# Editing an antibody against an ArpU family regulator

The antibody covered a mostly helical surface, with some adjoining loop, on an ArpU family phage packaging/lysis transcriptional regulator from Enterococcaceae. Hydrophobic side chains lay there among charged and polar ones.

Target sequence, possibly a single domain: MKTKELLLEVDQIETKKKARLVLNQYRRWQRIAGRPAVDIKSPIITDMPKNDSVFNQVEKRVIERVNAEVERDKIIRALAALSLVNRQILYFTYCDIEKRSNLWIGNVIGFSDKNIEKLKSRALLEFAEAYQGGILVVLKK

Starting antibody Fv: VH: QVQLVQSGAELKKPGASVKLSCKASGYDLINYIISWVKQATGQGLEWIGEIFPYFGETYYNEKFKGRATLTADKSTSTAYMELRSLRSEDSAVYFCARWGLFAIEPIWGTGTTVTVSS VL: DIQMTQSPSSLSASVGDRVTITCKASDHISGQLAWYQQKPGQAPRLLISGSSRLHTGVPSRFSGSGTGKDYTLTISSLQPEDFATYYCQQLDKPPYTFGGGTKVEIK

Predicted starting complex, target first:
């Protein structure tokens, strides 16, 4: 079986779709991870907060920040595994604080905006392979 | 203006080790890399390797692999390069540089002079 | 490893001259090239990133161009402060190698 194992073809459309779904969450994760705990937390606690719902809200926000950091870190680690061009394309498309156009990205990295779409398609496939050991890769039936 | 602070000059004998430091305070750890560059007197620049401090991952130029060790202390925002089994040809200025993971906008350190003499 | 061949290794020029320095990569580097200026006793100073992007605060007399394997730094009108050594560096694939340098000296 191993010697004759057929390499299953990658479903590129579905694989890129999964990669885009993950990458589209980056800005949300970064916003949640970057939140200060300012609004709700009193720095002066007289060691007597007896209200469990207040403690639960604080704990929930801490958990949300930690979870967002974990998800963000998964994306950054996968991007770091790509060539500089490919990670720049995906970062400026999905991760930079401003959503950058292909024209802008092309000016930054030295390619036409038409070329950026072609390179982005390839970069998405590489991202899917690098993310979490390839869990985003979809194989054709 | 942000600037990387490097440790002071070192005088070493052949066969010794040296550990250089590079402080990169004031930056988001997740998005930067520290690289190290050698420049012997009157010579060009030679890339040694890099460390991604947030994950602790390293990459080395094969020429220095086995003799150079890159580390970082996230709590103090300090990167280190240890160079073992020093030779006279290791006499050089050693620079660190901070790089954005996604951009070519380095911030250079001031350099550390290492002199290896018998 | 990608070798960066920089030429010339040195040149003599006068203030006001147009200076051209080239770097040739041994493999395609997708425009991932930086140019640096270095004066004695100093760290390198970034001039150009991404083969053609002028770094903030660098005078407009500096320009970069090139694609694939062949890249050029041009100083349109040399100024007294431009006498230095210039280096290219490819940033496409590690190890991120430098060119051998070009020393620009006053004539």
């Amino acid at each position: 079986m191993k010697t004759k194992e057929l390499l299953l073809e990658v479903d590129q459309i579905e694989t890129k779709k999964k990669a885009r779904l993950v990458l589209n969450q980056y800005r949300r994760w970064q916003r949640i991870a970057g939140r200060p705990a300012v609004d709700i937390k009193s720095p002066i606690i007289t060691d007597m907060p007896k209200n469990d719902s207040v403690f639960n809200q604080v704990e929930k926000r801490v958990i949300e920040r930690v979870n967002a950091e974990v998800e963000r870190d998964k994306i950054i680690r996968a991007l770091a595994a790509l060539s500089l061009v490919n990670r720049q394309i995906l970062y400026f498309t999905y991760c930079d604080i401003e959503k950058r156009s292909n024209l802008w990205i092309g000016n930054v990295i030295g390619f036409s905006d038409k070329n950026i779409e072609k390179l982005k398609s390839r970069a998405l496939l590489e991202f899917a392979e690098a993310y979490q050991g390839g869990i985003l890769v979809v194989l054709k039936k | 203006q942000v600037q990387l602070v490097q440790s002071g000059a070192e005088l070493k004998k052949p066969g010794a080790s040296v550990k250089l430091s590079c402080k990169a305070s004031g930056y988001d750890l997740i998005n930067y890399i520290i690289s190290w560059v050698k420049q012997a007197t009157g010579q060009g620049l030679e890339w040694i390797g890099e460390i991604f401090p947030y994950f602790g991952e390293t990459y080395y130029n094969e020429k220095f692999k086995g003799r150079a060790t890159l580390t970082a202390d996230k709590s103090t925002s300090t990167a280190y390069m240890e160079l073992r089994s020093l030779r006279s040809e290791d006499s050089a200025v050693y620079f660190c540089a901070r790089w954005g993971l996604f951009a070519i906008e380095p911030i250079w350190g001031t350099g550390t002079t290492v002199t290896v003499s018998s | 490893d990608i070798q960066m061949t920089q030429s010339p290794s040195s040149l003599s020029a006068s203030v006001g001259d147009r200076v051209t320095i080239t770097c040739k990569a041994s493999d395609h580097i997708s425009g991932q090239l930086a140019w640096y200026q270095q004066k004695p006793g100093q760290a390198p100073r970034l001039l150009i990133s991404g083969s053609s992007r002028l770094h903030t605060g660098v005078p407009s007399r500096f320009s970069g161009s090139g694609t694939g394997k062949d890249y050029t730094l041009t100083i349109s009108s040399l100024q007294p402060e431009d006498f230095a050594t210039y280096y290219c560096q490819q940033l496409d694939k590690p190890p991120y190698t430098f060119g051998g340098g070009t020393k620009v000296e006053i004539k």

All structures and effects here were computed, and none was confirmed by experiment. Numbering runs sequentially along each chain rather than following an antibody scheme. Each round edited the reference, meaning the best design up to that point.

## Round 1

With light-chain Arg53 changed to Ser, the predicted interaction was severely undermined. The arginine had rested against target Val108, whereas the serine variant could not be placed reliably on the target. That contact alone hardly explained so large an effect. The starting design remained the reference.

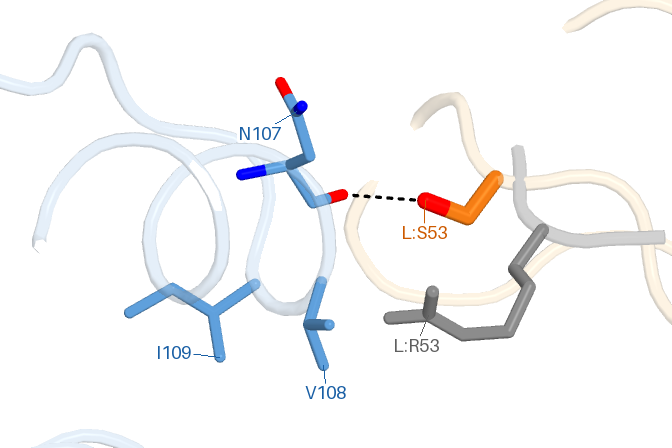
Light-chain Arg53 to Ser near target Asn107, Val108 and Ile109, with the old side chain gray, the new one orange and the target's residues blue. The close-ups each come from a single predicted structure, whose polar contacts are dashed; the discussion ignores those that don't recur across predictions.

## Round 2

Light-chain Ser30 to Met and Gln32 to Tyr yielded a binder predicted to grip less firmly than the reference. Methionine kept target Phe111 and reached Leu119. Tyrosine lay against target Val85, Ile109 and Phe111, but gave up the glutamine's contact with Leu84 and hydrogen bond to Gln88. Heavy-chain Ile30 also left target Arg72 and Ile76. The lost bond may have mattered, but neither edit was tested alone, and both were dropped.

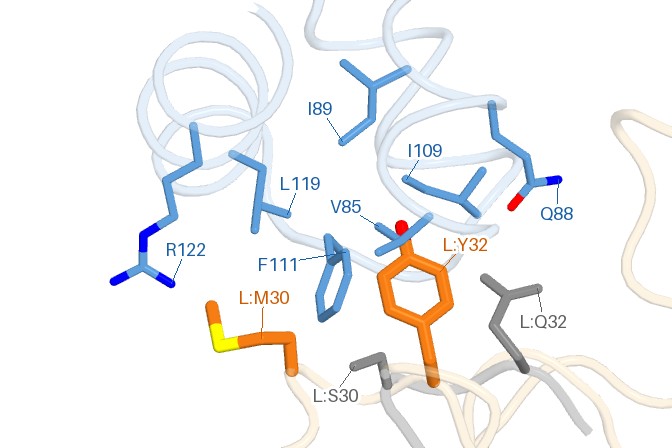
Light-chain Ser30 to Met and Gln32 to Tyr near target Val85, Gln88, Ile109, Phe111 and Leu119.

## Round 3

The main point about heavy-chain Phe102 to Trp was that it weakened the modelled interaction. Phenylalanine had nestled among target Ile76, Leu79, Arg87 and Tyr91. Tryptophan kept the backbone hydrogen bond to target Gln88 but lost Ile76 and Arg87, suggesting that the larger ring fitted poorly. Phenylalanine stayed.

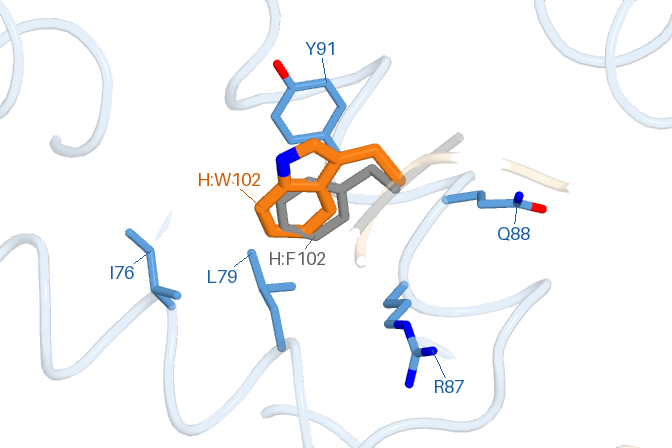
Heavy-chain Phe102 to Trp among target Ile76, Leu79, Arg87, Gln88 and Tyr91.

## Round 4

Against the target, the heavy-chain Phe55 to Leu form was predicted to perform worse than the reference. The ring had spanned target Asp73, Ile76 and Arg77. Leucine missed Asp73, and heavy-chain Phe102 slipped off target Ile76. A broad, flat face probably covered this stretch of helix better, and the edit was discarded.

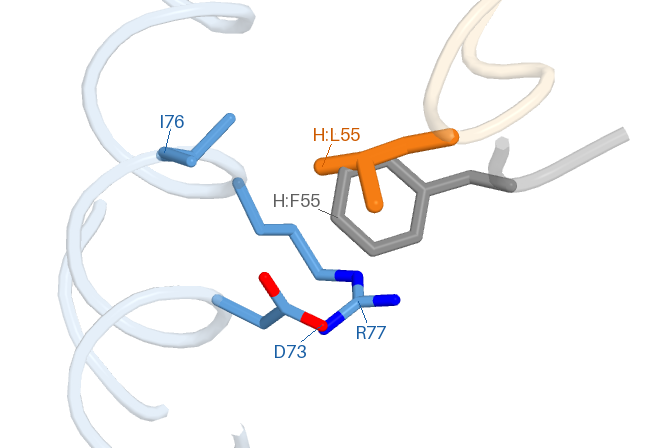
Heavy-chain Phe55 to Leu beside target Asp73, Ile76 and Arg77.

## Round 5

Heavy-chain Leu101 to Phe moved predicted binding downward. Leucine had touched target Ala80 and hydrogen-bonded through its backbone to Arg87. The ring lost that bond while contacting target Ile76, Ala80, Arg87 and Tyr91. Despite new contacts nearby, heavy-chain Phe102 lost target Ile76, Leu79 and Arg87, as though its neighbour had crowded it out. Leucine was retained.

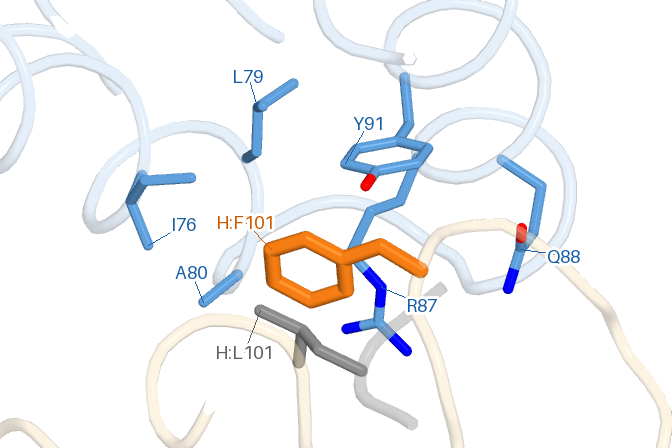
Heavy-chain Leu101 to Phe near target Ile76, Ala80, Arg87 and Tyr91.

## Round 6

Changing heavy-chain Ile104 to Glu undermined the computed interaction. Glutamate kept the isoleucine's contact with target Leu84 and added Gln88, but formed no salt bridge. An unpaired charge against a leucine was probably costly, and the reference stood.

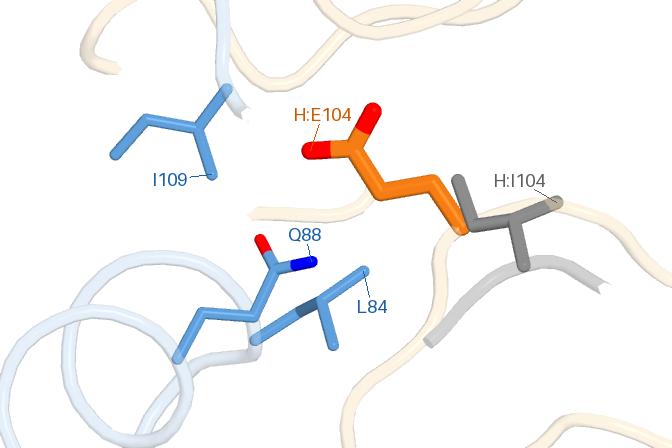
Heavy-chain Ile104 to Glu near target Leu84, Gln88 and Ile109.

## Round 7

Heavy-chain Leu101 to Lys gave a binder expected to hold the target far less firmly, and was rejected. No dependable binding arrangement emerged. Left in the leucine's place, lysine would have brought a positive charge next to target Ala80 and Arg87, a plausible mismatch with both.

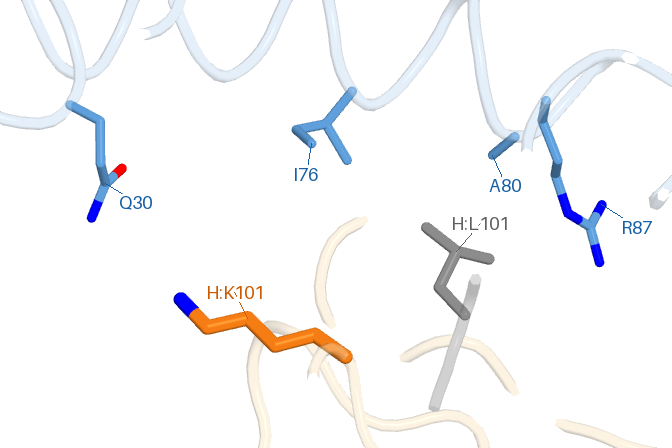
Heavy-chain Leu101 to Lys, laid onto the earlier design's pose, near target Gln30, Ile76, Ala80 and Arg87.

## Round 8

What stood out about light-chain Gly31 to Asn was that it strengthened the predicted interaction. Glycine had made no lasting contact. Asparagine hydrogen-bonded to the backbone of target Gly110 and leaned on Phe111, its short amide apparently well matched to the exposed loop backbone. This design became the reference.

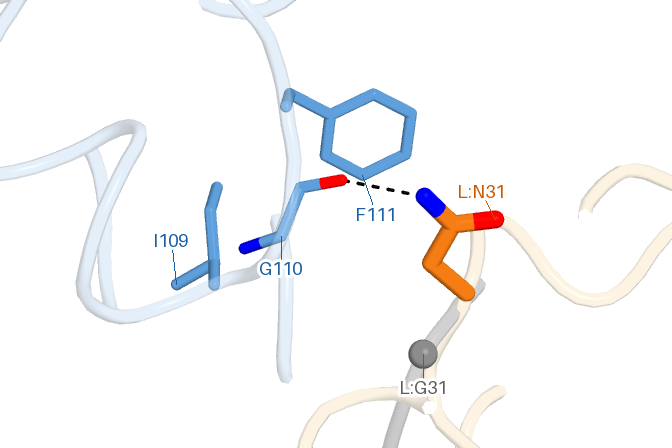
Light-chain Gly31 to Asn beside target Ile109, Gly110 and Phe111.

## Round 9

On this background, the heavy-chain Phe55 to Leu form fared worse than the reference in prediction. The ring had covered target Asp73 and Arg77, while leucine touched only Arg77. As in round 4, heavy-chain Phe102 lost target Ile76, hinting that the two rings worked together. The edit was set aside.

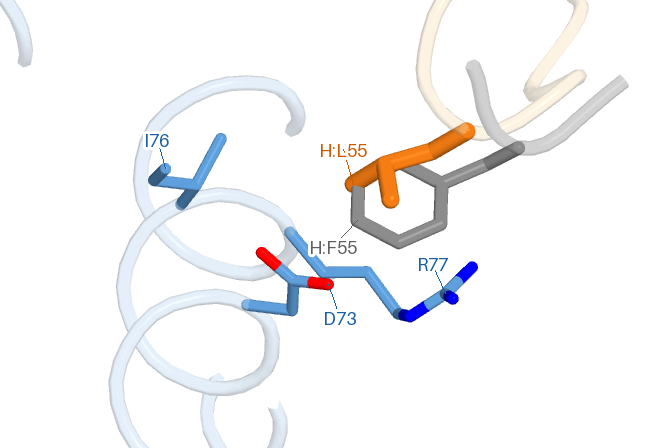
Heavy-chain Phe55 to Leu near target Asp73, Ile76 and Arg77.

## Round 10

Heavy-chain Ile104 to Pro together with light-chain Ser30 to Phe sent predicted binding upward. Proline preserved the nonpolar contact with target Leu84. Where serine had touched only target Phe111, phenylalanine also covered Val85 and Leu119, and light-chain Asn31 gained a hydrogen bond to the backbone of target Ile109. Better hydrophobic burial or a stiffer heavy-chain loop could have contributed, but the edits were not separated. Both entered the reference.

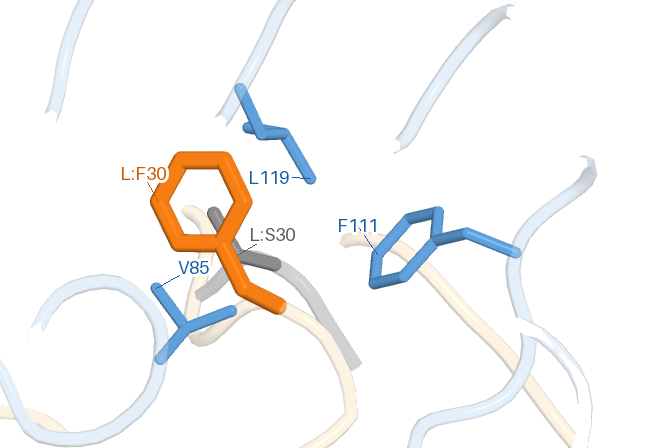
Light-chain Ser30 to Phe against target Val85, Phe111 and Leu119.

## Round 11

With heavy-chain Phe102 changed to His, the modelled interaction suffered. Histidine kept target Tyr91 and the backbone bond to Gln88, and reached Phe92, but lost Ile76, Leu79 and Arg87. Light-chain Asp92 also lost hydrogen bonds to the backbone of target Leu84 and Val85. Taken with round 3, this suggested a site suited to phenylalanine's size and nonpolar character, and it was kept.

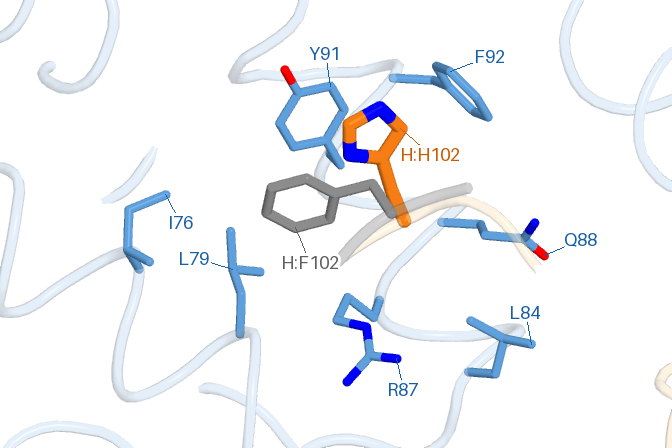
Heavy-chain Phe102 to His near target Ile76, Leu79, Arg87, Gln88, Tyr91 and Phe92.

## Round 12

Heavy-chain Phe55 to Asp and Leu101 to Thr produced a binder with a far weaker predicted grip and no trustworthy placement on the target. The original side chains had covered target Asp73, Ile76, Arg77, Ala80 and Arg87. Smaller, polar replacements presumably removed much of that cover, and aspartate may have repelled Asp73. The blame could not be divided, and neither edit was kept.

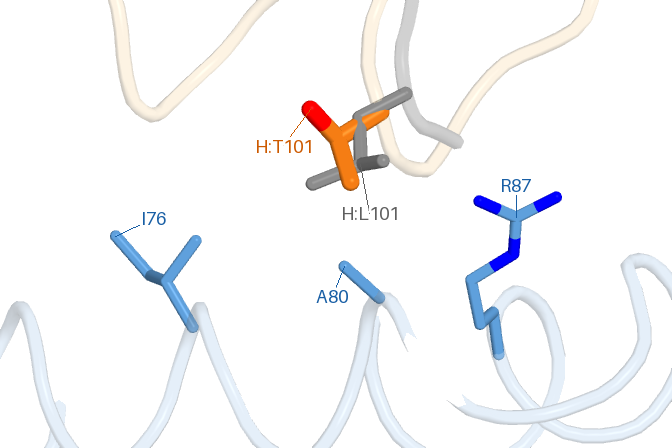
Heavy-chain Leu101 to Thr near target Ile76, Ala80 and Arg87.

## Round 13

The upshot of heavy-chain Tyr54 to Trp with Ala103 to Tyr was that the predicted interaction stayed about the same. Tryptophan kept a hydrogen bond to target Asp73 but lost the one to Arg72. The new tyrosine met target Tyr91 and Phe92, where alanine had made no consistent contact. Gains and losses may have cancelled, and the reference was unchanged.

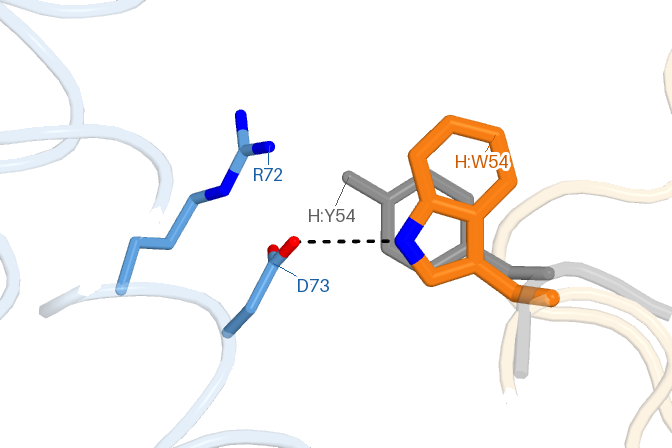
Heavy-chain Tyr54 to Trp beside target Arg72 and Asp73.

## Round 14

The light-chain Arg53 to Asn form was predicted to perform roughly on a par with the reference and was not adopted. Arginine had hydrogen-bonded to the backbone of target Val108, which asparagine only grazed. Hydrogen bonds from heavy-chain Tyr54 and light-chain Asp92 also disappeared. Arginine therefore seemed dispensable on this background, and the contacts did not explain the contrast with serine in round 1.

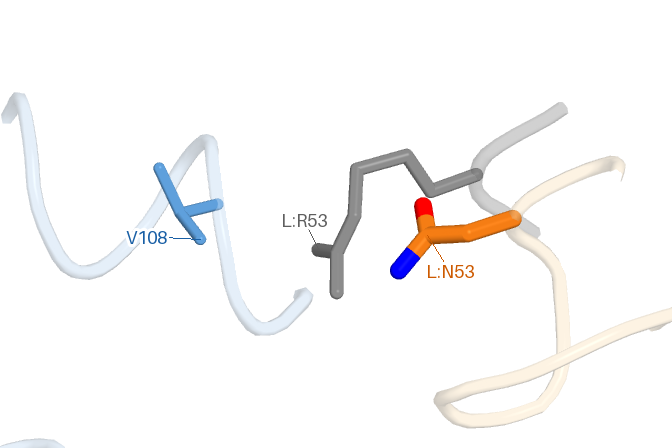
Light-chain Arg53 to Asn beside target Val108.

## Round 15

For heavy-chain Phe55 to Arg with Trp99 to Met, predicted binding went down. Arginine traded the ring's packing on target Asp73, Ile76 and Arg77 for a hydrogen bond to the Arg77 backbone, and heavy-chain Glu57 lost its salt bridge to that residue. Neither side chain at heavy-chain position 99 touched the target consistently. The contacts pointed toward position 55 without isolating it, and both edits were dropped.

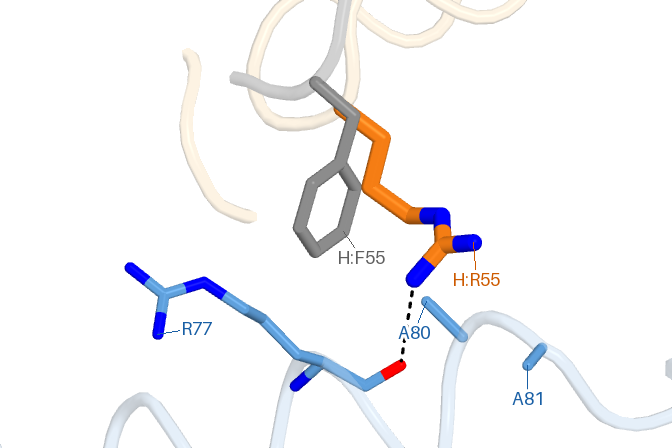
Heavy-chain Phe55 to Arg, with the old binder laid onto the new pose, near target Arg77, Ala80 and Ala81.

## Round 16

Changing light-chain Tyr96 to Arg reinforced the predicted interaction. Tyrosine had only brushed target Arg87, and arginine put a like charge close to it. That would ordinarily be unfavourable, so the contacts did not account for the gain. The edit was carried forward.

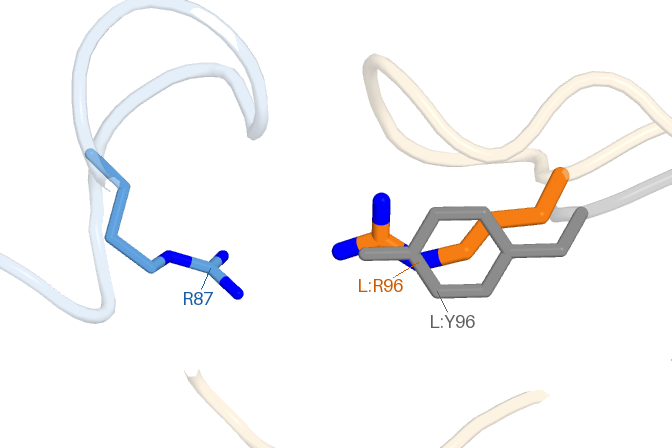
Light-chain Tyr96 to Arg beside target Arg87.

## The final design

The round 16 design was the best overall, predicted to bind far better than the start, with a confidently modelled interface. It carried heavy-chain Ile104 to Pro and light-chain Ser30 to Phe, Gly31 to Asn and Tyr96 to Arg.

Final sequence: VH: QVQLVQSGAELKKPGASVKLSCKASGYDLINYIISWVKQATGQGLEWIGEIFPYFGETYYNEKFKGRATLTADKSTSTAYMELRSLRSEDSAVYFCARWGLFAPEPIWGTGTTVTVSS VL: DIQMTQSPSSLSASVGDRVTITCKASDHIFNQLAWYQQKPGQAPRLLISGSSRLHTGVPSRFSGSGTGKDYTLTISSLQPEDFATYYCQQLDKPPRTFGGGTKVEIK

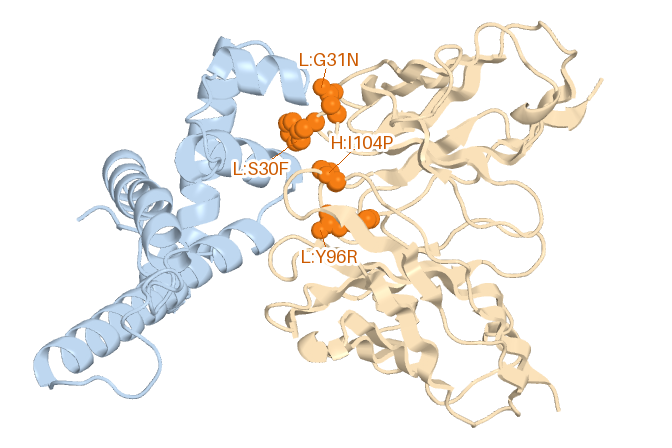
The whole final complex, with the target pale blue, the binder pale orange and the side chains that differ from the start as orange spheres.

## What this target wants

The predictions favoured well-fitted hydrophobic side chains along the target's helices: heavy-chain Phe55 over target Asp73, Ile76 and Arg77, heavy-chain Leu101 at target Ala80, and heavy-chain Phe102 among target Leu79, Arg87 and Tyr91. They also favoured, as a pair, heavy-chain Pro104 on target Leu84 and light-chain Phe30 on target Val85, Phe111 and Leu119.

Among polar contacts, light-chain Asn31 bonding to the target's loop backbone had the clearest support. The best model also retained light-chain Gln32 at target Gln88, light-chain Asp92 at the backbone of target Leu84 and Val85, and heavy-chain Glu57 at target Arg77. Light-chain Arg96 was favoured without an evident reason.

The predictions argued against charge at heavy-chain positions 101 and 104, bulkier rings at 101 and 102, histidine at 102, losing the ring at 55, and serine at light-chain position 53. Extra contacts tended not to pay when they came at the expense of the existing fit.